# Mutational analysis of an antibody Fv against an HMA domain-containing protein

The target is an HMA domain-containing protein from Noviherbaspirillum.

Target sequence: MQTETLKINGMSSDACGENVKRALESLDGVASASVSVSCNKAVVQFDEQRLARPQLVAAIKQAGYGVVGVRAIDLSGSGGGSCCGGGCG

Starting Fv, numbered sequentially along each chain: VH: EVKLVESGGDLVKPGGSLKLSCAASGFSFLFDRMSWVRQTPDKRLEWVATIQAILSITYYPDSVKGRFTISRDNAKNTLYLQMSSLKSEDTAMYYCARDMIGPYYAMDYWGQGTTVTVSS VL: DIELTQSPSSLTVTAGEKVTMSCKSSQSLYSSSFKRDYLTWYQQKPGQPPKLLIYWASTRHSGVPDRFTGSGSGRDFTLTISSVQAEDLAVYYCQNEYRNSYTFGAGTKLELK

The two are predicted to dock like this:
């Protein structure tokens, strides 16, 4: 079980965040997806034996949103602090 | 309510082709993994094909790989099964099912089925 | 590669009796990642499509009566009907998933006297 944090462009409303969450949850092996529209991010727990980060990125892009700076280092469970809002285009 | 309606079943000769359709309503088809499962005359259930949502990745058992193609049209909320090089062992009732993807791996809604008969 | 063996192939019982049927897998169905067994039970009544009863070996699907209980782990699984009712006349199938492939058991037919 692995956790990834993905920074996402283009989410401007809770409806956009829900669509991103559903797209991630539609992937085989996703245990949970937590999407913050205000923080422009998603935190995904998944089975690394069934999928990897490239499929997470591809699913977000296919749903119509961008993924910013693909880095595996943003791992802390508590993001903390205020987050900026994004757009849902 | 969730509704799945299969169509396109017919009598065909060995070596022939047939395209099945499954019209979906009552749920967000775009986000759901879909499968075809067939039931042969001896009442055995056999998984035939799966297509994932979003990335549209497909999976098949060896018995139909290369002969059957699953596809989806999200604008029409329709699932398809293109069958070619049909054999007598492909005779079955074909069900369309909504597939609860991982971590569930279960099919929570099934249509009524459409019958395919392959005989000379 | 996975085989599911259901037993018995058929059962005849009186309404109100407890019924137990078995599904045995050639390999463990346990996922360490999700801590779940990928074993599913379906009910198929005469003239109807299959309906989902139980997933994750023991979790009842929405609307399934409490008399249906799934149990077991690893390779050995059991479906129990605590007090069989007339509407439970059906064939019961187990199913697993392994590497994006699905396998069904041959079914157990439940008949009522």
């Amino acid at each position: 079980m692995q956790t990834e944090t993905l920074k996402i462009n283009g989410m401007s409303s809770d409806a956009c965040g829900e669509n991103v969450k559903r797209a991630l949850e539609s992937l085989d092996g996703v245990a949970s997806a937590s999407v913050s529209v205000s923080c422009n991010k998603a935190v995904v727990q998944f089975d690394e034996q069934r999928l990897a980060r490239p499929q997470l990125v591809a699913a977000i892009k296919q749903a119509g949103y961008g993924v910013v700076g693909v880095r595996a280092i943003d791992l802390s469970g508590s993001g903390g602090g205020s987050c900026c809002g994004g757009g849902c285009g | 309510e969730v509704k799945l309606v299969e169509s396109g079943g017919d009598l065909v000769k060995p070596g022939g082709s047939l395209k099945l359709s499954c019209a979906a309503s009552g749920f967000s088809f775009l986000f759901d993994r879909m499968s075809w499962v067939r039931q042969t005359p001896d009442k055995r259930l056999e998984w035939v094909a799966t297509i994932q949502a979003i990335l549209s990745i497909t999976y098949y058992p060896d018995s139909v790989k290369g002969r059957f193609t699953i596809s989806r049209d999200n604008a029409k909320n329709t699932l398809y099964l293109q069958m070619s090089s049909l054999k007598s062992e492909d005779t079955a009732m074909y069900y369309c099912a909504r597939d609860m993807i991982g971590p569930y791996y279960a099919m929570d809604y099934w249509g009524q089925g459409t019958t395919v008969t392959v005989s000379s | 590669d996975i085989e599911l063996t259901q037993s018995p192939s058929s059962l005849t019982v009186t309404a109100g009796e407890k019924v137990t049927m078995s599904c045995k897998s050639s390999q463990s169905l346990y996922s360490s990642s999700f801590k779940r067994d990928y074993l599913t039970w379906y009910q198929q009544k005469p003239g109807q499509p299959p309906k989902l009863l139980i997933y994750w070996a023991s979790t009842r699907h929405s609307g399934v009566p409490d008399r249906f209980t799934g149990s077991g782990s690893g390779r050995d699984f059991t479906l129990t009907i605590s007090s069989v009712q007339a509407e439970d006349l059906a064939v019961y199938y187990c199913q697993n998933e392994y590497r994006n492939s699905y396998t069904f058991g041959a079914g157990t037919k439940l008949e009522l006297k």

All structures and binding outcomes described here come from computational prediction, not from measurement.

## 1. Light-chain F34L

With light-chain F34L, predicted binding deteriorates versus the starting design, which remains the incumbent. In CDR-L1, F34 rests against target M1, G29, A31 and D47, whereas leucine finds no stable contact, and light-chain S33 no longer nestles against D47. New contacts elsewhere, including a hydrogen bond from light-chain N100 to target D28, do not compensate. This patch probably needs a broad aromatic face.

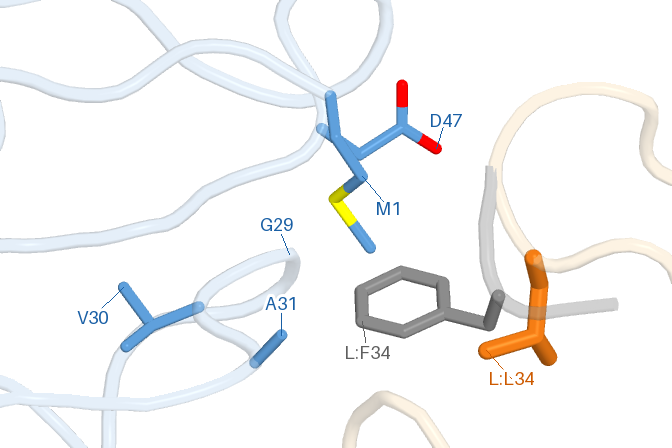
Light-chain F34L beside target M1, G29, V30, A31 and D47, with the old side chain gray, the new one orange and target residues blue. The close-ups each come from a single predicted structure, whose polar contacts are dashed; the text follows the consensus of the predictions, so the two can differ.

## 2. Light-chain S33P

Given light-chain S33P, the mutant is expected to roughly equal the incumbent in binding and is not retained. Proline cannot reproduce the hydrogen bond from this CDR-L1 serine to target D47, but still lies against that residue. The bond appears dispensable, or its loss may be offset by a stiffer loop.

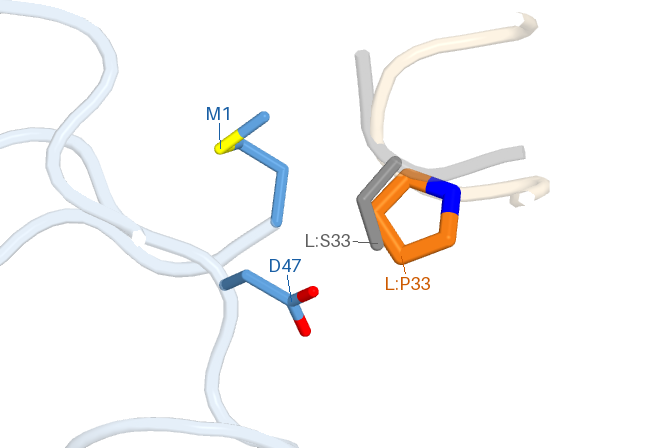
Light-chain S33P with target M1 and D47.

## 3. Heavy-chain Y105Q

The mutant carrying heavy-chain Y105Q underperforms the incumbent in predicted binding. Y105, in CDR-H3, both leans on and hydrogen-bonds to the target loop residues D28 and R50. With glutamine, the complex cannot be modelled reliably, suggesting that a flexible polar group is a poor substitute for one held on a rigid ring.

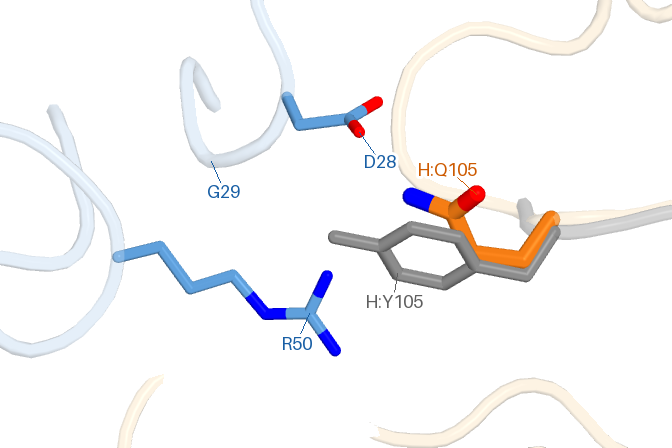
Heavy-chain Y105Q with target D28, G29 and R50.

## 4. Heavy-chain I54G

Heavy-chain I54G brings a steep decline in predicted affinity from the incumbent. I54, in CDR-H2, sits against the target's helical residues A23, A59 and Q62, and the glycine mutant has no dependable binding geometry. Removing the side chain presumably sacrifices hydrophobic burial over the two alanines and may also loosen the loop.

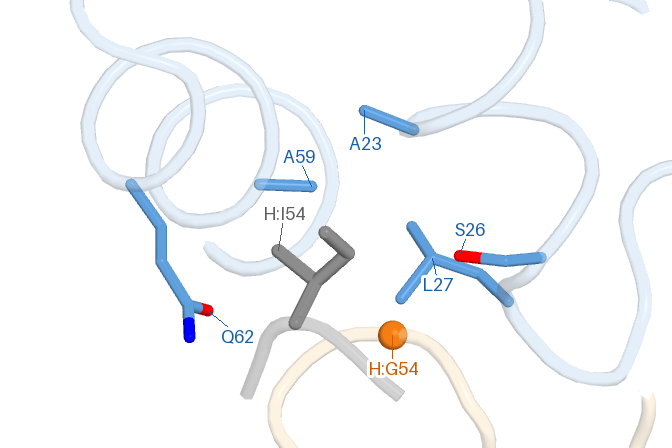
Heavy-chain I54G with target A23, S26, L27, A59 and Q62.

## 5. Light-chain F34W

The modelled outcome of light-chain F34W for target engagement is an improvement, making this mutant the incumbent. Tryptophan preserves the contacts with target M1, G29, A31 and D47 and adds a hydrogen bond to D47. A wider ring with its own donor plausibly suits this shallow patch with an acidic edge. On the heavy chain, L55 reaches target A59 and the G102 backbone bonds to D28, although F31 loses A23 and I54 no longer rests on Q62.

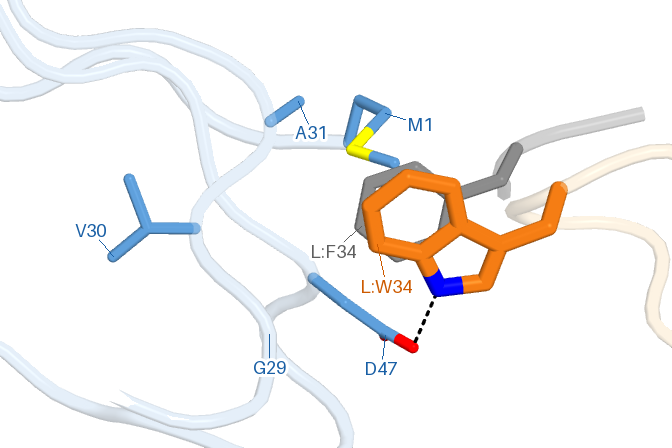
Light-chain F34W with target M1, G29, V30, A31 and D47.

## 6. Heavy-chain I54L

Heavy-chain I54L is predicted to reduce binding relative to the incumbent. Leucine touches target A23 and Q62 but gives up isoleucine's contact with A59 and its backbone hydrogen bond to Q62. Heavy-chain L55 also loses A59. Since the two side chains are isomers, shape is the likely cause.

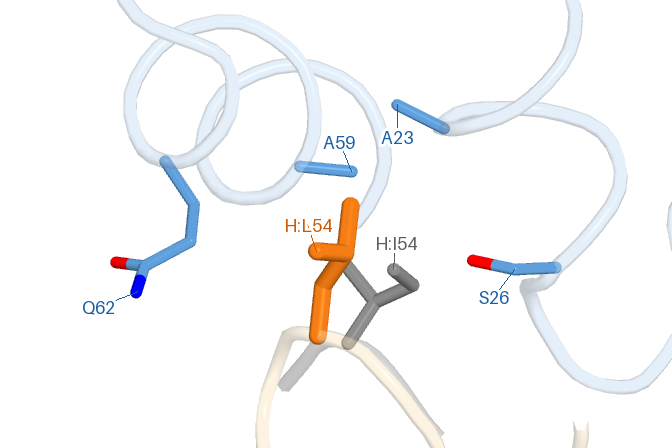
Heavy-chain I54L with target A23, S26, A59 and Q62.

## 7. Heavy-chain Y105W

With heavy-chain Y105W, computed binding deteriorates versus the incumbent. Tryptophan still lies against target D28 and R50 but hydrogen-bonds to neither. Aromatic bulk seems insufficient for this charged pair without a suitably placed polar atom.

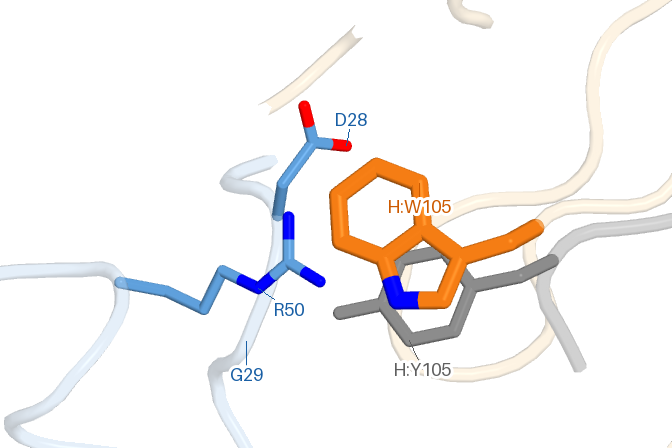
Heavy-chain Y105W with target D28, G29 and R50.

## 8. Heavy-chain F31L

Given heavy-chain F31L, the mutant is expected to fall short of the incumbent in binding. Both side chains at this CDR-H1 position contact target R22, but heavy-chain S28 loses its hydrogen bond to that arginine, while CDR-H2 picks up contacts with L27 and Q62. A flat ring, capable of cation–π interaction, may be the better partner for arginine.

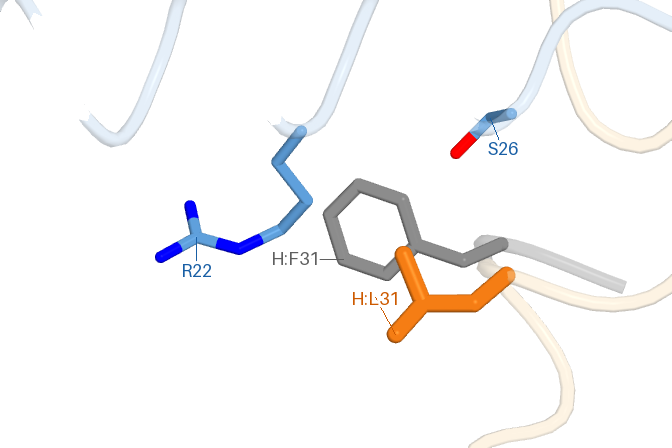
Heavy-chain F31L with target R22 and S26.

## 9. Light-chain Y38W

The mutant carrying light-chain Y38W approximately matches the incumbent in predicted binding and is not carried forward. Y38, in CDR-L1, only grazes target R50, and tryptophan has no persistent contact. Elsewhere, small gains on the target helices accompany lost hydrogen bonds to D28 and D47. The position appears peripheral.

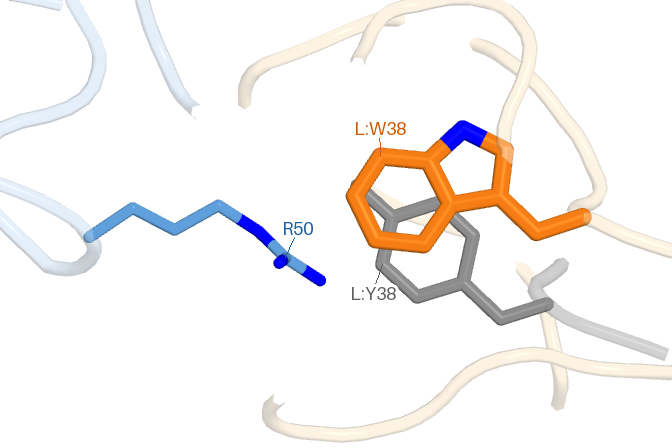
Light-chain Y38W with target R50.

## 10. Heavy-chain S28R, G102A and Y105F

Together, heavy-chain S28R, G102A and Y105F give a decline in predicted affinity from the incumbent. In CDR-H1, R28 replaces a hydrogen bond to target R22 with a nearby like charge. In CDR-H3, A102 touches target D28 but lacks glycine's backbone bond to it, and F105, without a hydroxyl, keeps only a nonbonded contact with R50. Each mutation removes polar pairing, so none can be singled out.

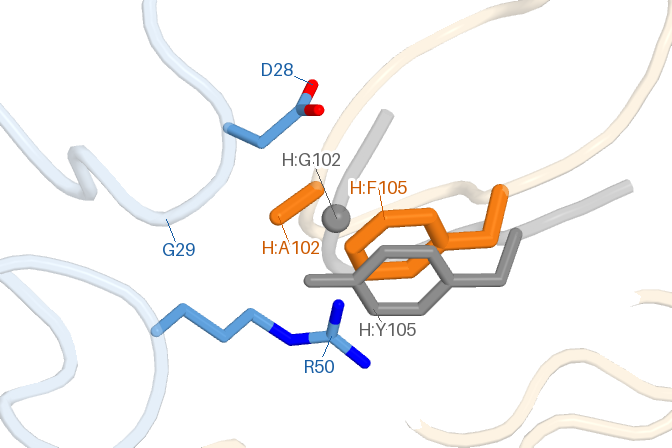
Heavy-chain Y105F and G102A with target D28, G29 and R50.

## 11. Heavy-chain D32H with light-chain E97D and R99P

The computed outcome of heavy-chain D32H with light-chain E97D and R99P is a loss of binding. Heavy-chain position 32 has no stable target contact in either form. In CDR-L3, D97 preserves the salt bridge to target R50, and P99 settles against R50 where arginine merely brushed it. Hydrogen bonds from heavy-chain G102 to D28 and light-chain S33 to D47 disappear, but contacts with target G29 and V30 form, so the cause is unclear.

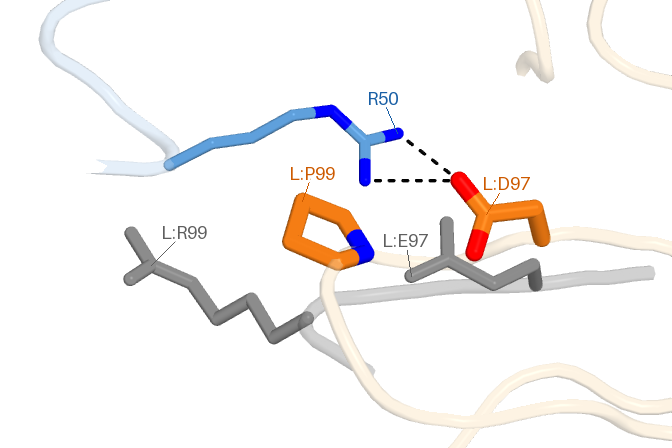
Light-chain E97D and R99P with target R50.

## 12. Heavy-chain L55S

Heavy-chain L55S is predicted to reduce binding sharply relative to the incumbent. L55, in CDR-H2, occupies a largely nonpolar site formed by target L27, Q55, A58 and A59. With serine, no credible arrangement of the complex emerges. A small polar side chain probably leaves this site unfilled.

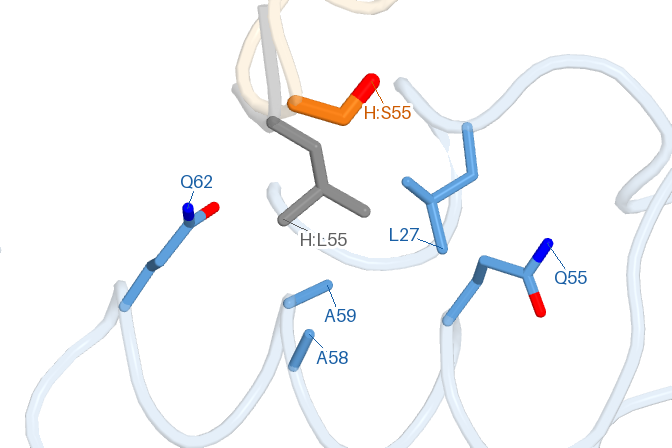
Heavy-chain L55S with target L27, Q55, A58, A59 and Q62.

## 13. Heavy-chain R33N and Y105M with light-chain E97Y

With heavy-chain R33N and Y105M and light-chain E97Y, predicted binding deteriorates severely versus the incumbent. The original residues form a network: heavy-chain R33, in CDR-H1, makes a salt bridge with target D28, light-chain E97 makes one with R50, and Y105 hydrogen-bonds to both. The replacements are all uncharged, and the mutant cannot be placed with any certainty. The network seems important, though individual contributions are unresolved.

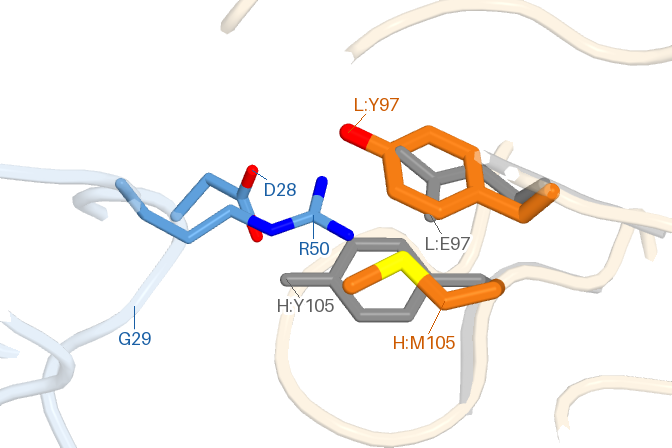
Heavy-chain Y105M and light-chain E97Y with target D28, G29 and R50, the mutant overlaid on the earlier design's pose.

## 14. Heavy-chain L55Y

Given heavy-chain L55Y, the mutant is expected to fall far short of the incumbent in binding. As with serine, the model offers no reliable complex. Tyrosine may be too long, rigid or polar for the site between target L27, Q55, A58 and A59, which appears to favor a medium-sized aliphatic residue.

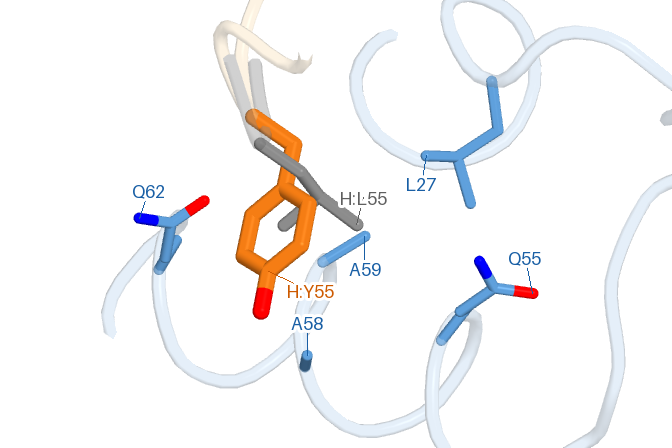
Heavy-chain L55Y with target L27, Q55, A58, A59 and Q62.

## 15. Heavy-chain I54V

The mutant carrying heavy-chain I54V underperforms the incumbent in modelled binding. Valine retains target A23, A59 and the backbone bond to Q62, and also rests against Q62. Only the neighboring heavy-chain L55 loses a contact, with A59, so the contacts explain little. Taken with glycine and leucine, the result suggests that both the size and branching of isoleucine matter.

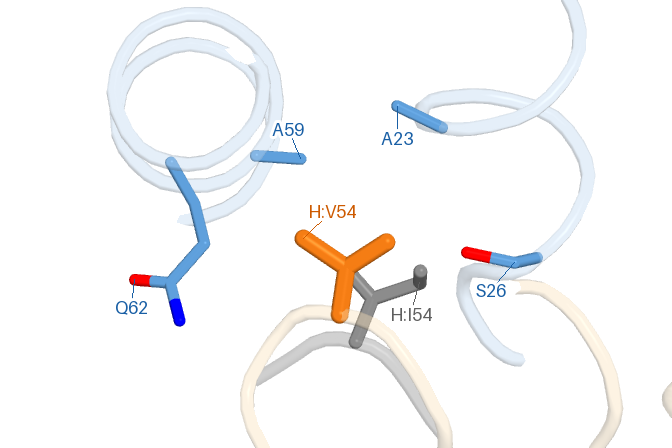
Heavy-chain I54V with target A23, S26, A59 and Q62.

## 16. Heavy-chain I101K and Y105H with light-chain S33P

Heavy-chain I101K and Y105H with light-chain S33P give an improvement in predicted affinity, and this mutant becomes the incumbent. H105 maintains hydrogen bonds to target D28 and R50 while lying against R50, consistent with a preference for a polar ring. P33 exchanges a hydrogen bond to target D47 for simple contact. Light-chain N100 now bonds to D28, while heavy-chain G102 ceases to.

K101, in CDR-H3, abandons isoleucine's contacts with target S26 and D28 and approaches the like-charged R22, which would ordinarily be unfavorable. S33P alone was neutral in the starting design, and neither heavy-chain mutation is tested separately, so the gain can be credited only to the combination.

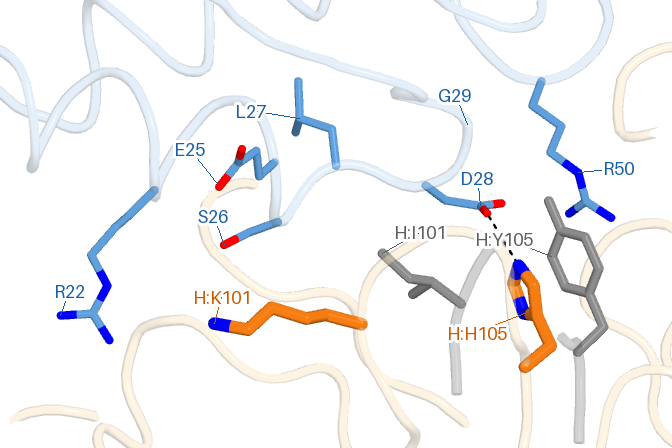
Heavy-chain Y105H and I101K with target R22, E25, S26, L27, D28, G29 and R50.

## 17. Heavy-chain D32Y

The predicted outcome of heavy-chain D32Y for target engagement is an improvement, and the mutation is retained. Neither aspartate nor tyrosine makes a lasting target contact, so the interface does not explain the gain. An indirect effect on CDR-H1, between the contacting heavy-chain residues F31 and R33, is conceivable.

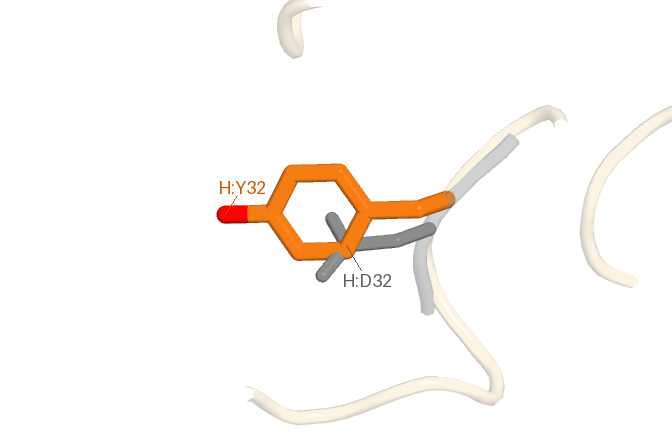
Heavy-chain D32Y, with no target residue near enough to be drawn.

## The resulting design and the target's preferences

The best design overall carries heavy-chain D32Y, I101K and Y105H and light-chain S33P and F34W. Its interface is modelled with confidence, and its predicted binding far exceeds that of the starting Fv.

Final sequence: VH: EVKLVESGGDLVKPGGSLKLSCAASGFSFLFYRMSWVRQTPDKRLEWVATIQAILSITYYPDSVKGRFTISRDNAKNTLYLQMSSLKSEDTAMYYCARDMKGPYHAMDYWGQGTTVTVSS VL: DIELTQSPSSLTVTAGEKVTMSCKSSQSLYSSPWKRDYLTWYQQKPGQPPKLLIYWASTRHSGVPDRFTGSGSGRDFTLTISSVQAEDLAVYYCQNEYRNSYTFGAGTKLELK

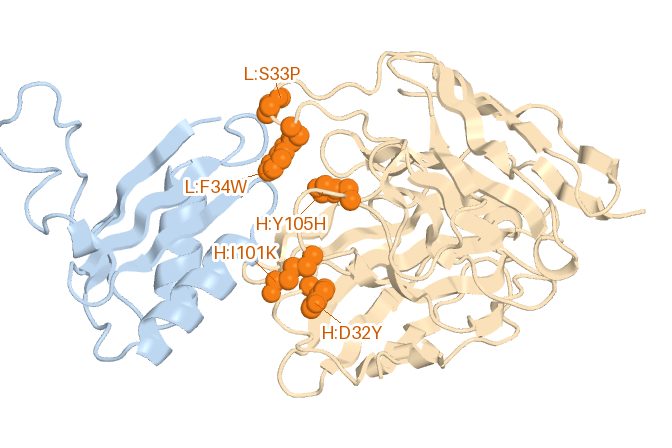
The final complex, with the target pale blue, the binder pale orange and side chains that differ from the start as orange spheres.

On the target's helical face, the predictions favor closely fitted hydrophobic residues from the heavy chain: isoleucine at 54 over A23, S26 and A59, leucine at 55 among L27, Q55, A58 and A59, and phenylalanine at 31 against R22. At target D28 and R50, they favor a hydrogen-bonding ring at heavy-chain 105, tyrosine or, in the combination tested, histidine, flanked by salt bridges from heavy-chain R33 and light-chain E97. Over target M1, G29, A31 and D47, they favor tryptophan at light-chain 34. Away from the contact surface, heavy-chain 32 does better as tyrosine than as aspartate, while light-chain 33 and 38 tolerate the substitutions tried.

The predictions argue against shrinking or reshaping heavy-chain I54, making heavy-chain L55 polar or bulky, replacing the rings at heavy-chain 31 or light-chain 34 with leucine, and stripping the charges and hydrogen bonds that meet target D28 and R50.